The target was a DUF7848 domain-containing protein from Streptomyces.

Target sequence: MTRRVFRYVPYVIAQDPTAAPEYTSRCVSGDETDCGAESGARSDPADVEEWQRRHTQDTRHTRYRRTFADYAVLNPVEER

Starting antibody Fv, with VH and VL each numbered sequentially: VH: EVQLQQSGAELVKAGASVKLSCPASGLSITTGSLHWVKQRPEQGLEWIGRILPLHNFTKFDPKFQGKATITADTSSNTAYLQLSSLTSEDTAVYYCARRATFYKTYWGQGTTLTVSS VL: DIQMTQSSSSFSVSLGDRVTITCKATEDIDDYLAWYQQKPGSAPRLLISGADYLQTGVPSRFSGSGSGKDYTLSITSLQTEDVATYYCQQYENGDWTFGGGTKLEIK

Computed backbone of the complex, before any changes:
């Protein structure tokens, strides 16, 4: 009786080139409660920084939580 | 002061590859995006693509997919443009540009690439 | 993909003229618009960013205006050093697009 040999196919993990990265910022300033204002997604950190600067000018809030997100794809590695 | 000191002029044979460099000083390349722009003799400006070095994200104009590769070395604060399978159409000045804020972008002086047959 | 169209490829102008160059985007770019000046043999020089923000060292005779899809560069009293090619550029989505350029030539 011939048994099949199992071989795990390794994957290369890469950034998805078809999806733009997302930068966001949320104002977490406040003496007793979070402000909670959000920039919305931007494709460049400079744009999020400009949103933060404008928000600080309007509110005097100075503390922000920033998030970066990208998309990944896994591609099987072909032998040889 | 922020400076992008691009590498010197290149003369390269058709079919070869070349790697152009854009060392930056005065700010870290990890804090924003860096772009490459092509300008053929007496022609307009063509965006090649960008890199976000902190995340190793790259994106290219479709015309440069497969032609251009953009990389960065954060330890040397330098971005690179590699062009493959060179033809006479690749003869141009290549600029790097660093977007620092919403209002400010810094440009290198340009590197002239000449592709000979 | 956002395309940028400049209204003319060239203008013949006289010293002292008021010159207006327009640029139209295919999508609303929310003032993510820059104007560049380029002279032969030199890198582009950033004049205006954010549609209307004049860069340090740029003469006050230059100004930018517009919103949405339609943007304008104005030179109120043309001088000999203003003879150059002018490009608009969008940078809203991180993918840059340049207009085709407008060359100013003295009559």
């Amino acid at each position: 009786m011939t048994r099949r040999v199992f071989r795990y196919v390794p994957y290369v993990i890469a950034q998805d080139p078809t999806a733009a990265p997302e930068y966001t910022s949320r104002c977490v300033s406040g003496d007793e409660t979070d402000c909670g204002a959000e920039s919305g997604a931007r494709s460049d950190p400079a744009d999020v920084e400009e949103w933060q600067r404008r928000h600080t000018q309007d509110t005097r809030h100075t503390r922000y939580r920033r998030t970066f997100a990208d998309y990944a794809v896994l591609n099987p590695v072909e032998e040889r | 002061e922020v400076q992008l000191q691009q590498s010197g002029a290149e003369l390269v044979k058709a079919g070869a590859s070349v790697k152009l460099s854009c060392p930056a000083s005065g700010l870290s390349i990890t804090t924003g995006s860096l772009h490459w722009v092509k300008q053929r003799p007496e022609q307009g400006l063509e965006w090649i693509g960008r890199i976000l070095p902190l995340h190793n994200f790259t994106k290219f104009d479709p015309k440069f997919q497969g032609k251009a590769t953009i990389t960065a070395d954060t330890s040397s604060n330098t971005a690179y443009l590699q062009l493959s399978s060179l033809t006479s159409e690749d003869t141009a000045v290549y600029y790097c540009a660093r977007r620092a804020t919403f209002y400010k972008t810094y440009w290198g002086q340009g590197t002239t690439l000449t592709v000979s047959s | 993909d956002i395309q940028m169209t400049q209204s003319s490829s060239s203008f013949s102008v006289s010293l002292g003229d008021r010159v207006t160059i327009t640029c139209k985007a295919t999508e609303d770019i929310d003032d993510y618009l820059a104007w560049y000046q380029q002279k032969p043999g030199s890198a582009p020089r950033l004049l205006i960013s954010g549609a209307d923000y004049l860069q340090t060292g740029v003469p006050s005779r230059f100004s930018g205006s517009g919103s949405g899809k339609d943007y304008t560069l104005s030179i109120t009293s043309l001088q000999t050093e203003d003879v150059a090619t002018y490009y608009c550029q969008q940078y809203e989505n991180g993918d840059w697009t340049f207009g085709g350029g407008t060359k100013l030539e003295i009559k």

All structures and effects described here were computed rather than measured, with each outcome resting on a model's assessment of the interface.

The first trial combined VH H55F and Y103F. In CDR-H2, H55 packed against target Y23 and F68 and hydrogen-bonded to Y23 and, through its backbone, Q15. In CDR-H3, Y103 only grazed target E50 and R54. The pair was predicted to be harmful. The model could not place the variant reliably, and although both swaps removed polar groups, neither could be singled out.

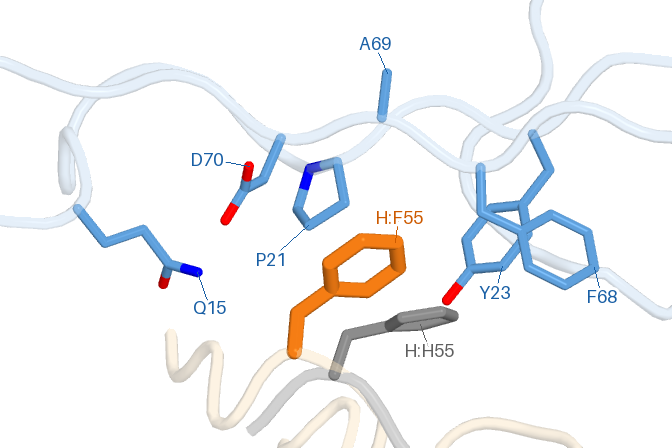
VH H55F near target Q15, Y23 and F68, with the old side chain gray, the new one orange and target residues blue. Here and below, any dashes link polar atoms that lie close in one sampled model; the description keeps to bonds found in a majority of the models.

VH R50K shortened a CDR-H2 side chain that hydrogen-bonded to the backbone of target S43. This was predicted to be harmless but offered no gain, so it was not kept. Lysine only brushed S43, suggesting that the bond contributed little.

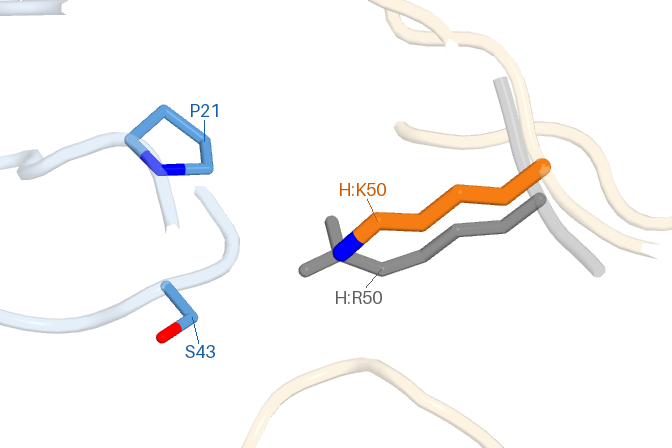
VH R50K beside target P21 and S43.

Next came VH N56I with R99E. N56 lightly touched target Q15, while R99, in CDR-H3, lay against target D44 and formed salt bridges with D44 and D47. The variant was a poorer predicted binder, with no dependable pose. Putting a carboxylate beside those aspartates was the likely problem, though the isoleucine may have contributed.

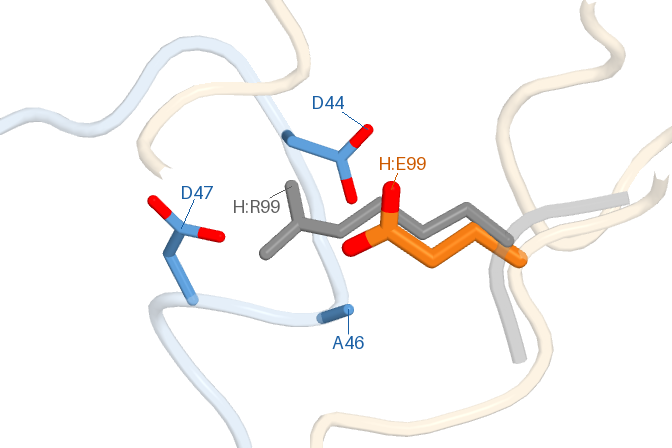
VH R99E among target D44, A46 and D47.

VH T31S removed a methyl group from a CDR-H1 residue that skimmed target P45 and E49. Predicted binding was essentially unchanged, and the parent sequence stayed. The variant's placement was too uncertain to interpret its contacts.

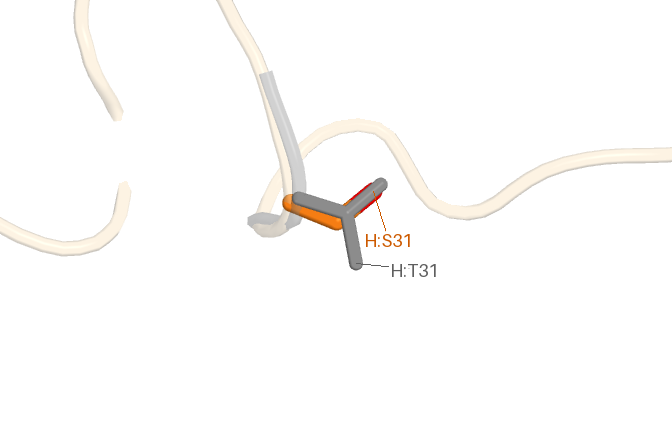
VH T31S, with no target residue close enough to draw.

VH N56S, at the residue grazing target Q15, was paired with VL E92R, at a CDR-L3 position without a stable target contact. Together they were predicted to be harmless, and neither was retained. S56 still only grazed Q15 and R92 found no steady partner, which probably explained why even a charge reversal passed unnoticed.

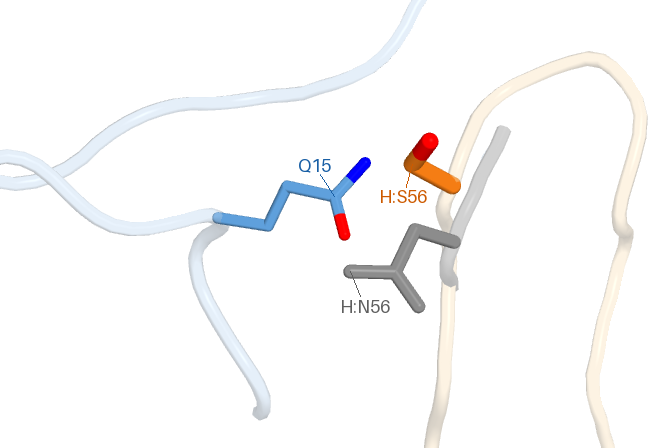
VH N56S next to target Q15.

VH H55L replaced the histidine that engaged target Q15, Y23 and F68. This swap was predicted to be harmful, and no convincing pose emerged. Leucine offers neither a flat ring nor side-chain hydrogen bonding, and the starting arrangement may have depended on one or both.

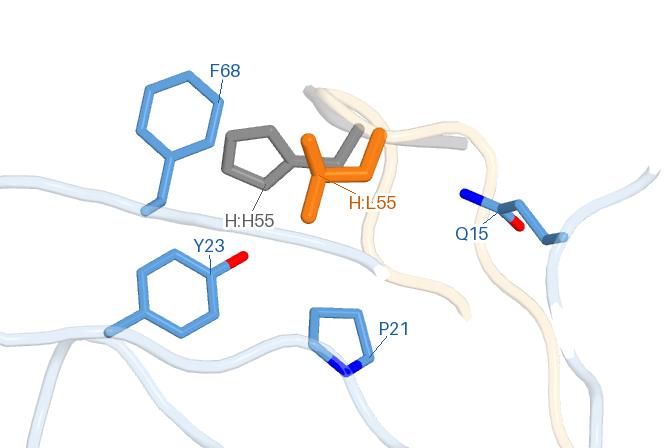
VH H55L near target Q15, P21, Y23 and F68.

The following trial joined VH R99K, at the salt bridges to target D44 and D47, with VH Y103F, on the fringe of target E50 and R54. A poorer predicted binder resulted, again without a reliable placement. Lysine keeps the charge but lacks arginine's reach and broad guanidinium group, which may have mattered, although the lost tyrosine hydroxyl could not be excluded.

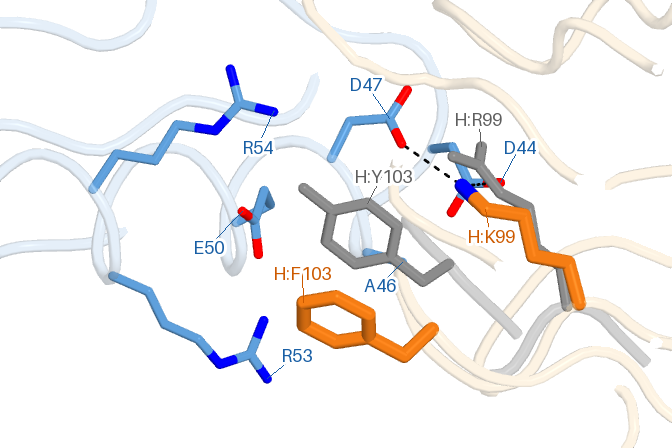
VH R99K and Y103F, with target D44, D47, E50 and R54.

VH H55Y and N56K altered neighbours, the first bonded to target Q15 and Y23 and packed against Y23 and F68, the second just reaching Q15. The combination was predicted to be harmful and left the pose unresolved. A larger ring may have fitted badly in the starting arrangement, but the added charge was another candidate.

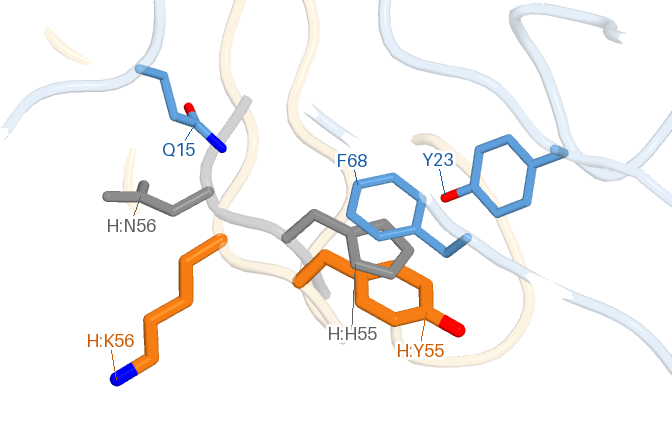
VH H55Y and N56K beside target Q15, Y23 and F68.

VH L54Q changed a CDR-H2 residue with no steady target contact, and the accompanying VH T101Y changed a CDR-H3 residue that just touched target A46. This was a far better predicted binder, and it became the parent sequence. Q54 still had no regular partner, whereas Y101 lay across target P45, A46 and E49. A broad ring can cover proline, alanine and the aliphatic part of glutamate on a helix surface, so tyrosine was the likelier contributor, though it was not tested alone.

The pose also shifted. VH S33 gained a backbone hydrogen bond to target D44, and VH F57 reached target A19. VH H55 exchanged packing on target Y23 for P21, while VH R99 left target D44 and now bridged D47 and E50.

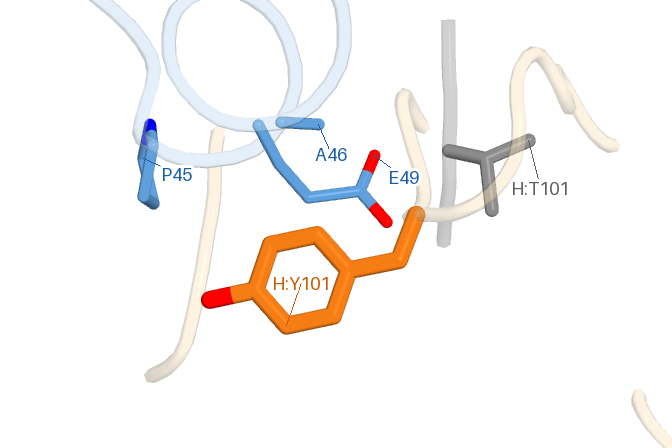
VH T101Y with target P45, A46 and E49.

In this background, VH Y101L and Y103Q replaced the rings lying on target P45, A46 and E49 and on target E50 and R53, respectively. The pair was predicted to be harmful. L101 retained only E49. Q103 still packed on E50 and hydrogen-bonded to R53, but neighbouring VH F102 lost its packing on R53. The new bond apparently could not make up for reduced coverage of the helix.

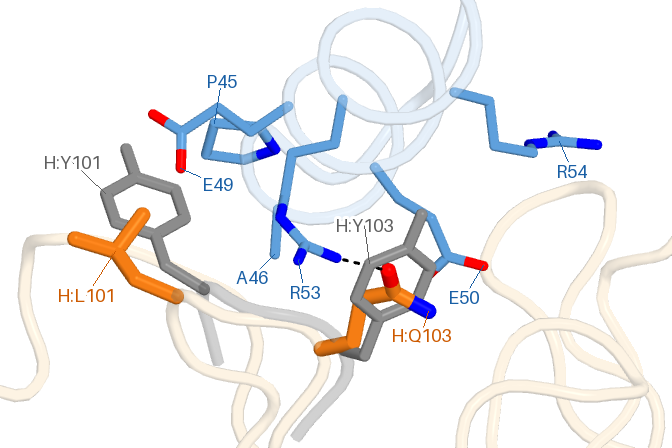
VH Y101L and Y103Q along target P45, A46, E49, E50 and R53.

VH L52M, at a CDR-H2 residue resting on target P21, was tried with VH Y101D, at the ring covering target P45, A46 and E49. The result was a much poorer predicted binder that could not be placed with confidence. Aspartate both removed the ring and brought negative charge toward E49, a plausible cause, although methionine's share remained unknown.

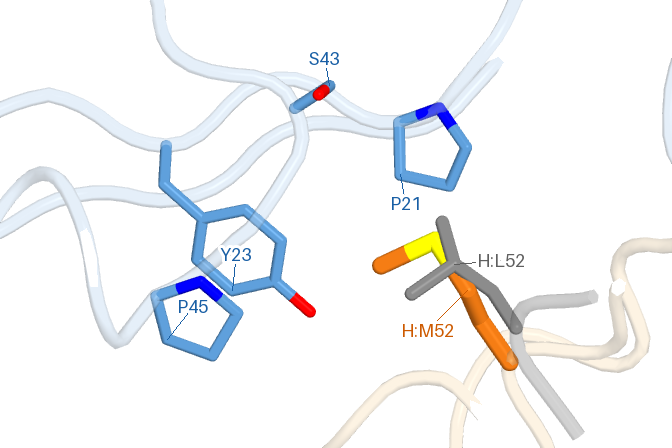
VH L52M near target P21, Y23, S43 and P45.

VL Y32E replaced a CDR-L1 tyrosine that packed against target R42, D47 and E50 and hydrogen-bonded to the D47 backbone. It was predicted to be very harmful. Glutamate packed and formed a salt bridge with R42, but lost the other contacts. That charge pair was probably poor compensation for removing a ring and introducing an acid near D47 and E50.

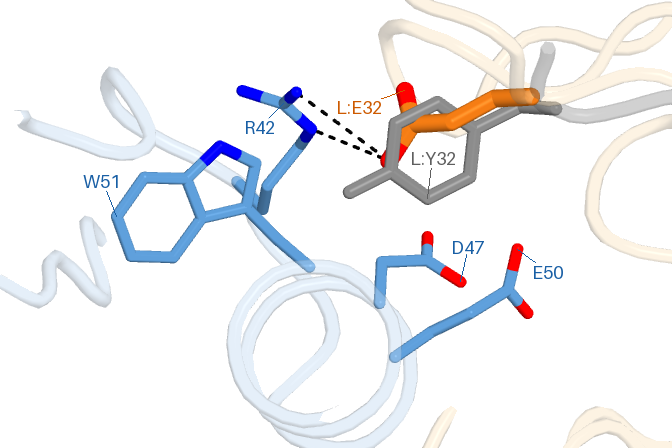
VL Y32E among target R42, D47, E50 and W51.

VH Y103F was then tested alone, at the ring lying on target E50 and R53. It was predicted to be harmless, and the parent sequence kept its tyrosine. Phenylalanine preserved that packing and also touched R54, so the hydroxyl appeared dispensable in this pose.

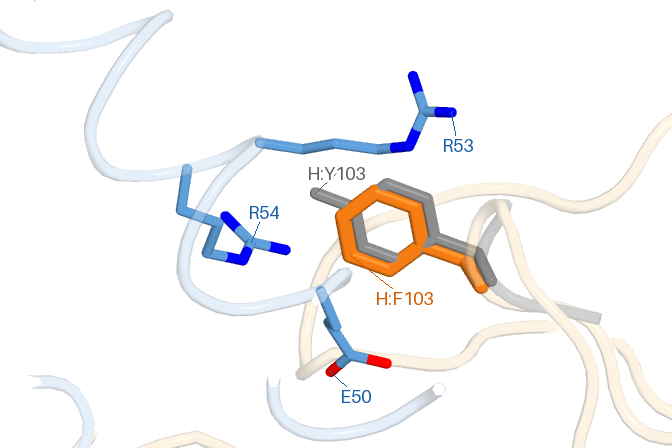
VH Y103F against target E50, R53 and R54.

VH R99I put a branched hydrocarbon in place of the arginine bridging target D47 and E50. Predicted binding was much poorer, with no trustworthy pose. Isoleucine presumably left those carboxylates without their positive partner.

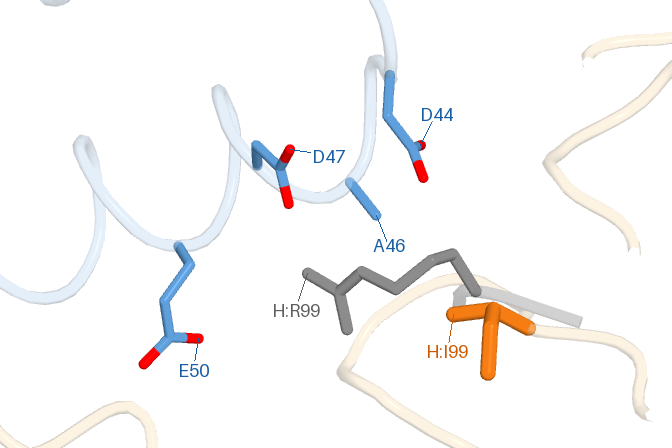
VH R99I near target D44, A46, D47 and E50.

VL Y91F removed the hydroxyl from a CDR-L3 tyrosine that packed against target E50 and hydrogen-bonded to it. The swap was predicted to be very harmful, and the model found no secure placement. Since the ring remained, the lost hydrogen bond was the likely cause. The same chemical change had been tolerated at VH Y103, which only packed against the target.

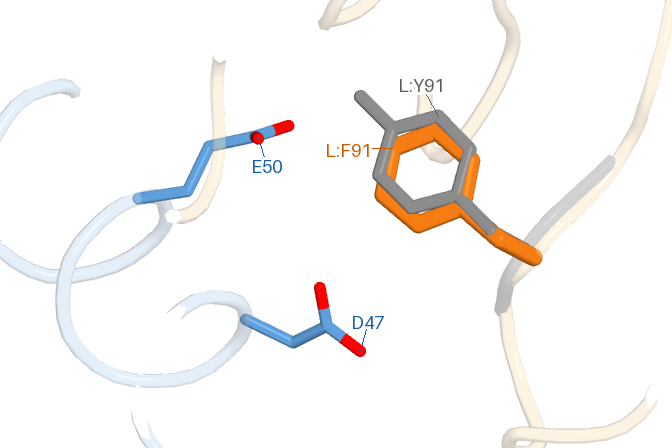
VL Y91F laid onto the parent sequence's pose, beside target D47 and E50.

VL D31E lengthened a CDR-L1 acid that made glancing contact with target E50 and R54. It was predicted to be harmless and was not carried forward. Glutamate formed a salt bridge with R54, but this brought no evident benefit, perhaps because flexible charge pairs at an interface edge compete with water.

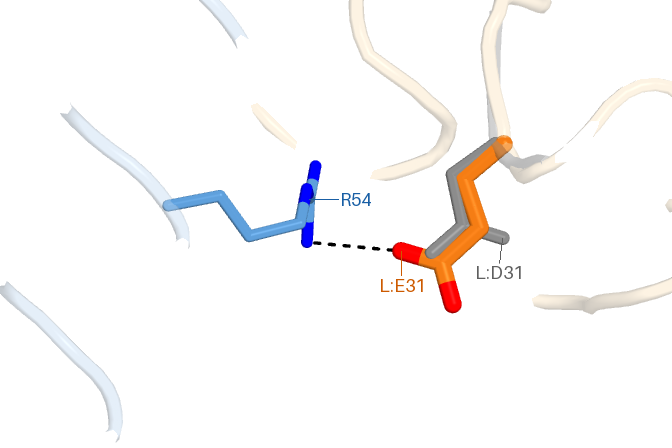
VL D31E beside target R54.

VH R99N offered a short, neutral amide in place of the salt bridges to target D47 and E50. This gave a far poorer predicted binder with an uncertain pose. Polarity alone seemed insufficient. Taken with the other swaps here, the result pointed to a need for both positive charge and arginine's geometry.

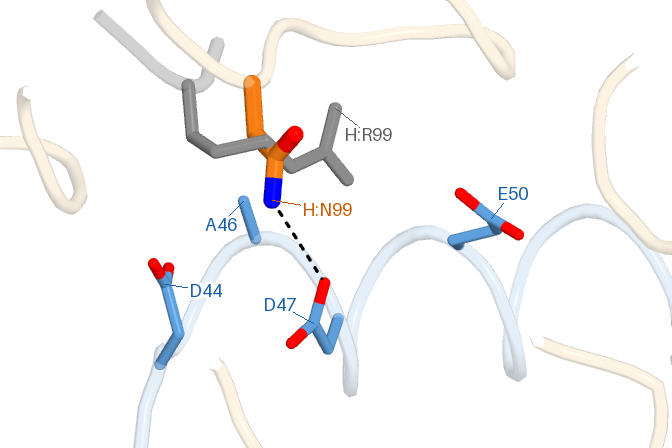
VH R99N with target D44, A46, D47 and E50.

VH H55F was revisited on its own, with the histidine now packing on target P21 and F68 and hydrogen-bonding to Y23. It was predicted to be helpful and joined the parent sequence. Phenylalanine gave up the hydrogen bond but packed against target Q15, P21, F68 and D70, while VH F57 traded target P21 for T18. A larger, nonpolar ring probably suited the proline and phenylalanine surface presented after the shift. The same swap had been part of a harmful pair in the starting background, so its value may have depended on the pose.

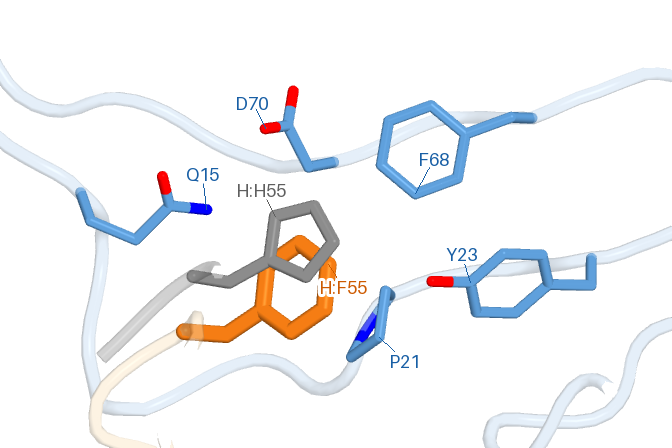
VH H55F among target Q15, P21, Y23, F68 and D70.

The best design overall carried VH L54Q, H55F and T101Y. It was a far better predicted binder than the start, although confidence in its interface was only moderate.

Final sequence: VH: EVQLQQSGAELVKAGASVKLSCPASGLSITTGSLHWVKQRPEQGLEWIGRILPQFNFTKFDPKFQGKATITADTSSNTAYLQLSSLTSEDTAVYYCARRAYFYKTYWGQGTTLTVSS VL: DIQMTQSSSSFSVSLGDRVTITCKATEDIDDYLAWYQQKPGSAPRLLISGADYLQTGVPSRFSGSGSGKDYTLSITSLQTEDVATYYCQQYENGDWTFGGGTKLEIK

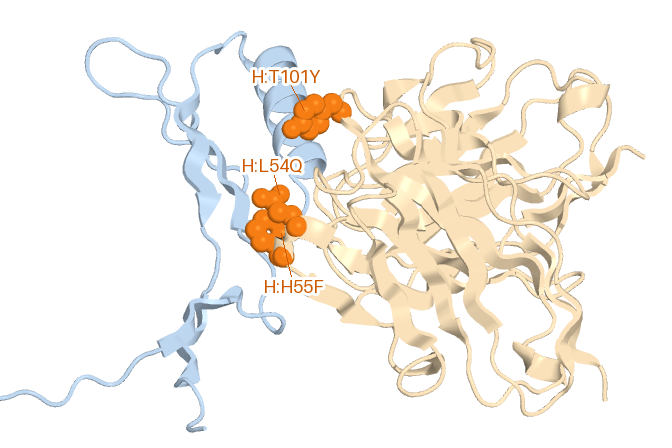
The final complex, with the target pale blue, the binder pale orange and side chains changed from the start as orange spheres.

Overall, the predictions favored a binder that covered the target's helix from P45 to R54 with aromatic rings and satisfied its acids. They favored arginine at VH 99 for target D47 and E50, tyrosine at VL 91 to hydrogen-bond to E50, and tyrosine at VL 32 to span R42, D47 and E50. Tyrosine at VH 101 appeared to suit target P45, A46 and E49, while either tyrosine or phenylalanine served at VH 103. In the shifted pose, phenylalanine was preferred to histidine at VH 55, against target P21 and F68.

The predictions argued against replacing VH R99, removing the VL Y91 hydroxyl, trading these rings for smaller side chains, or bringing acids toward target D47, E49 and E50. Conservative swaps at VH 31, VH 50 and VL 31 made little predicted difference, and a new salt bridge was not by itself a sign of improvement.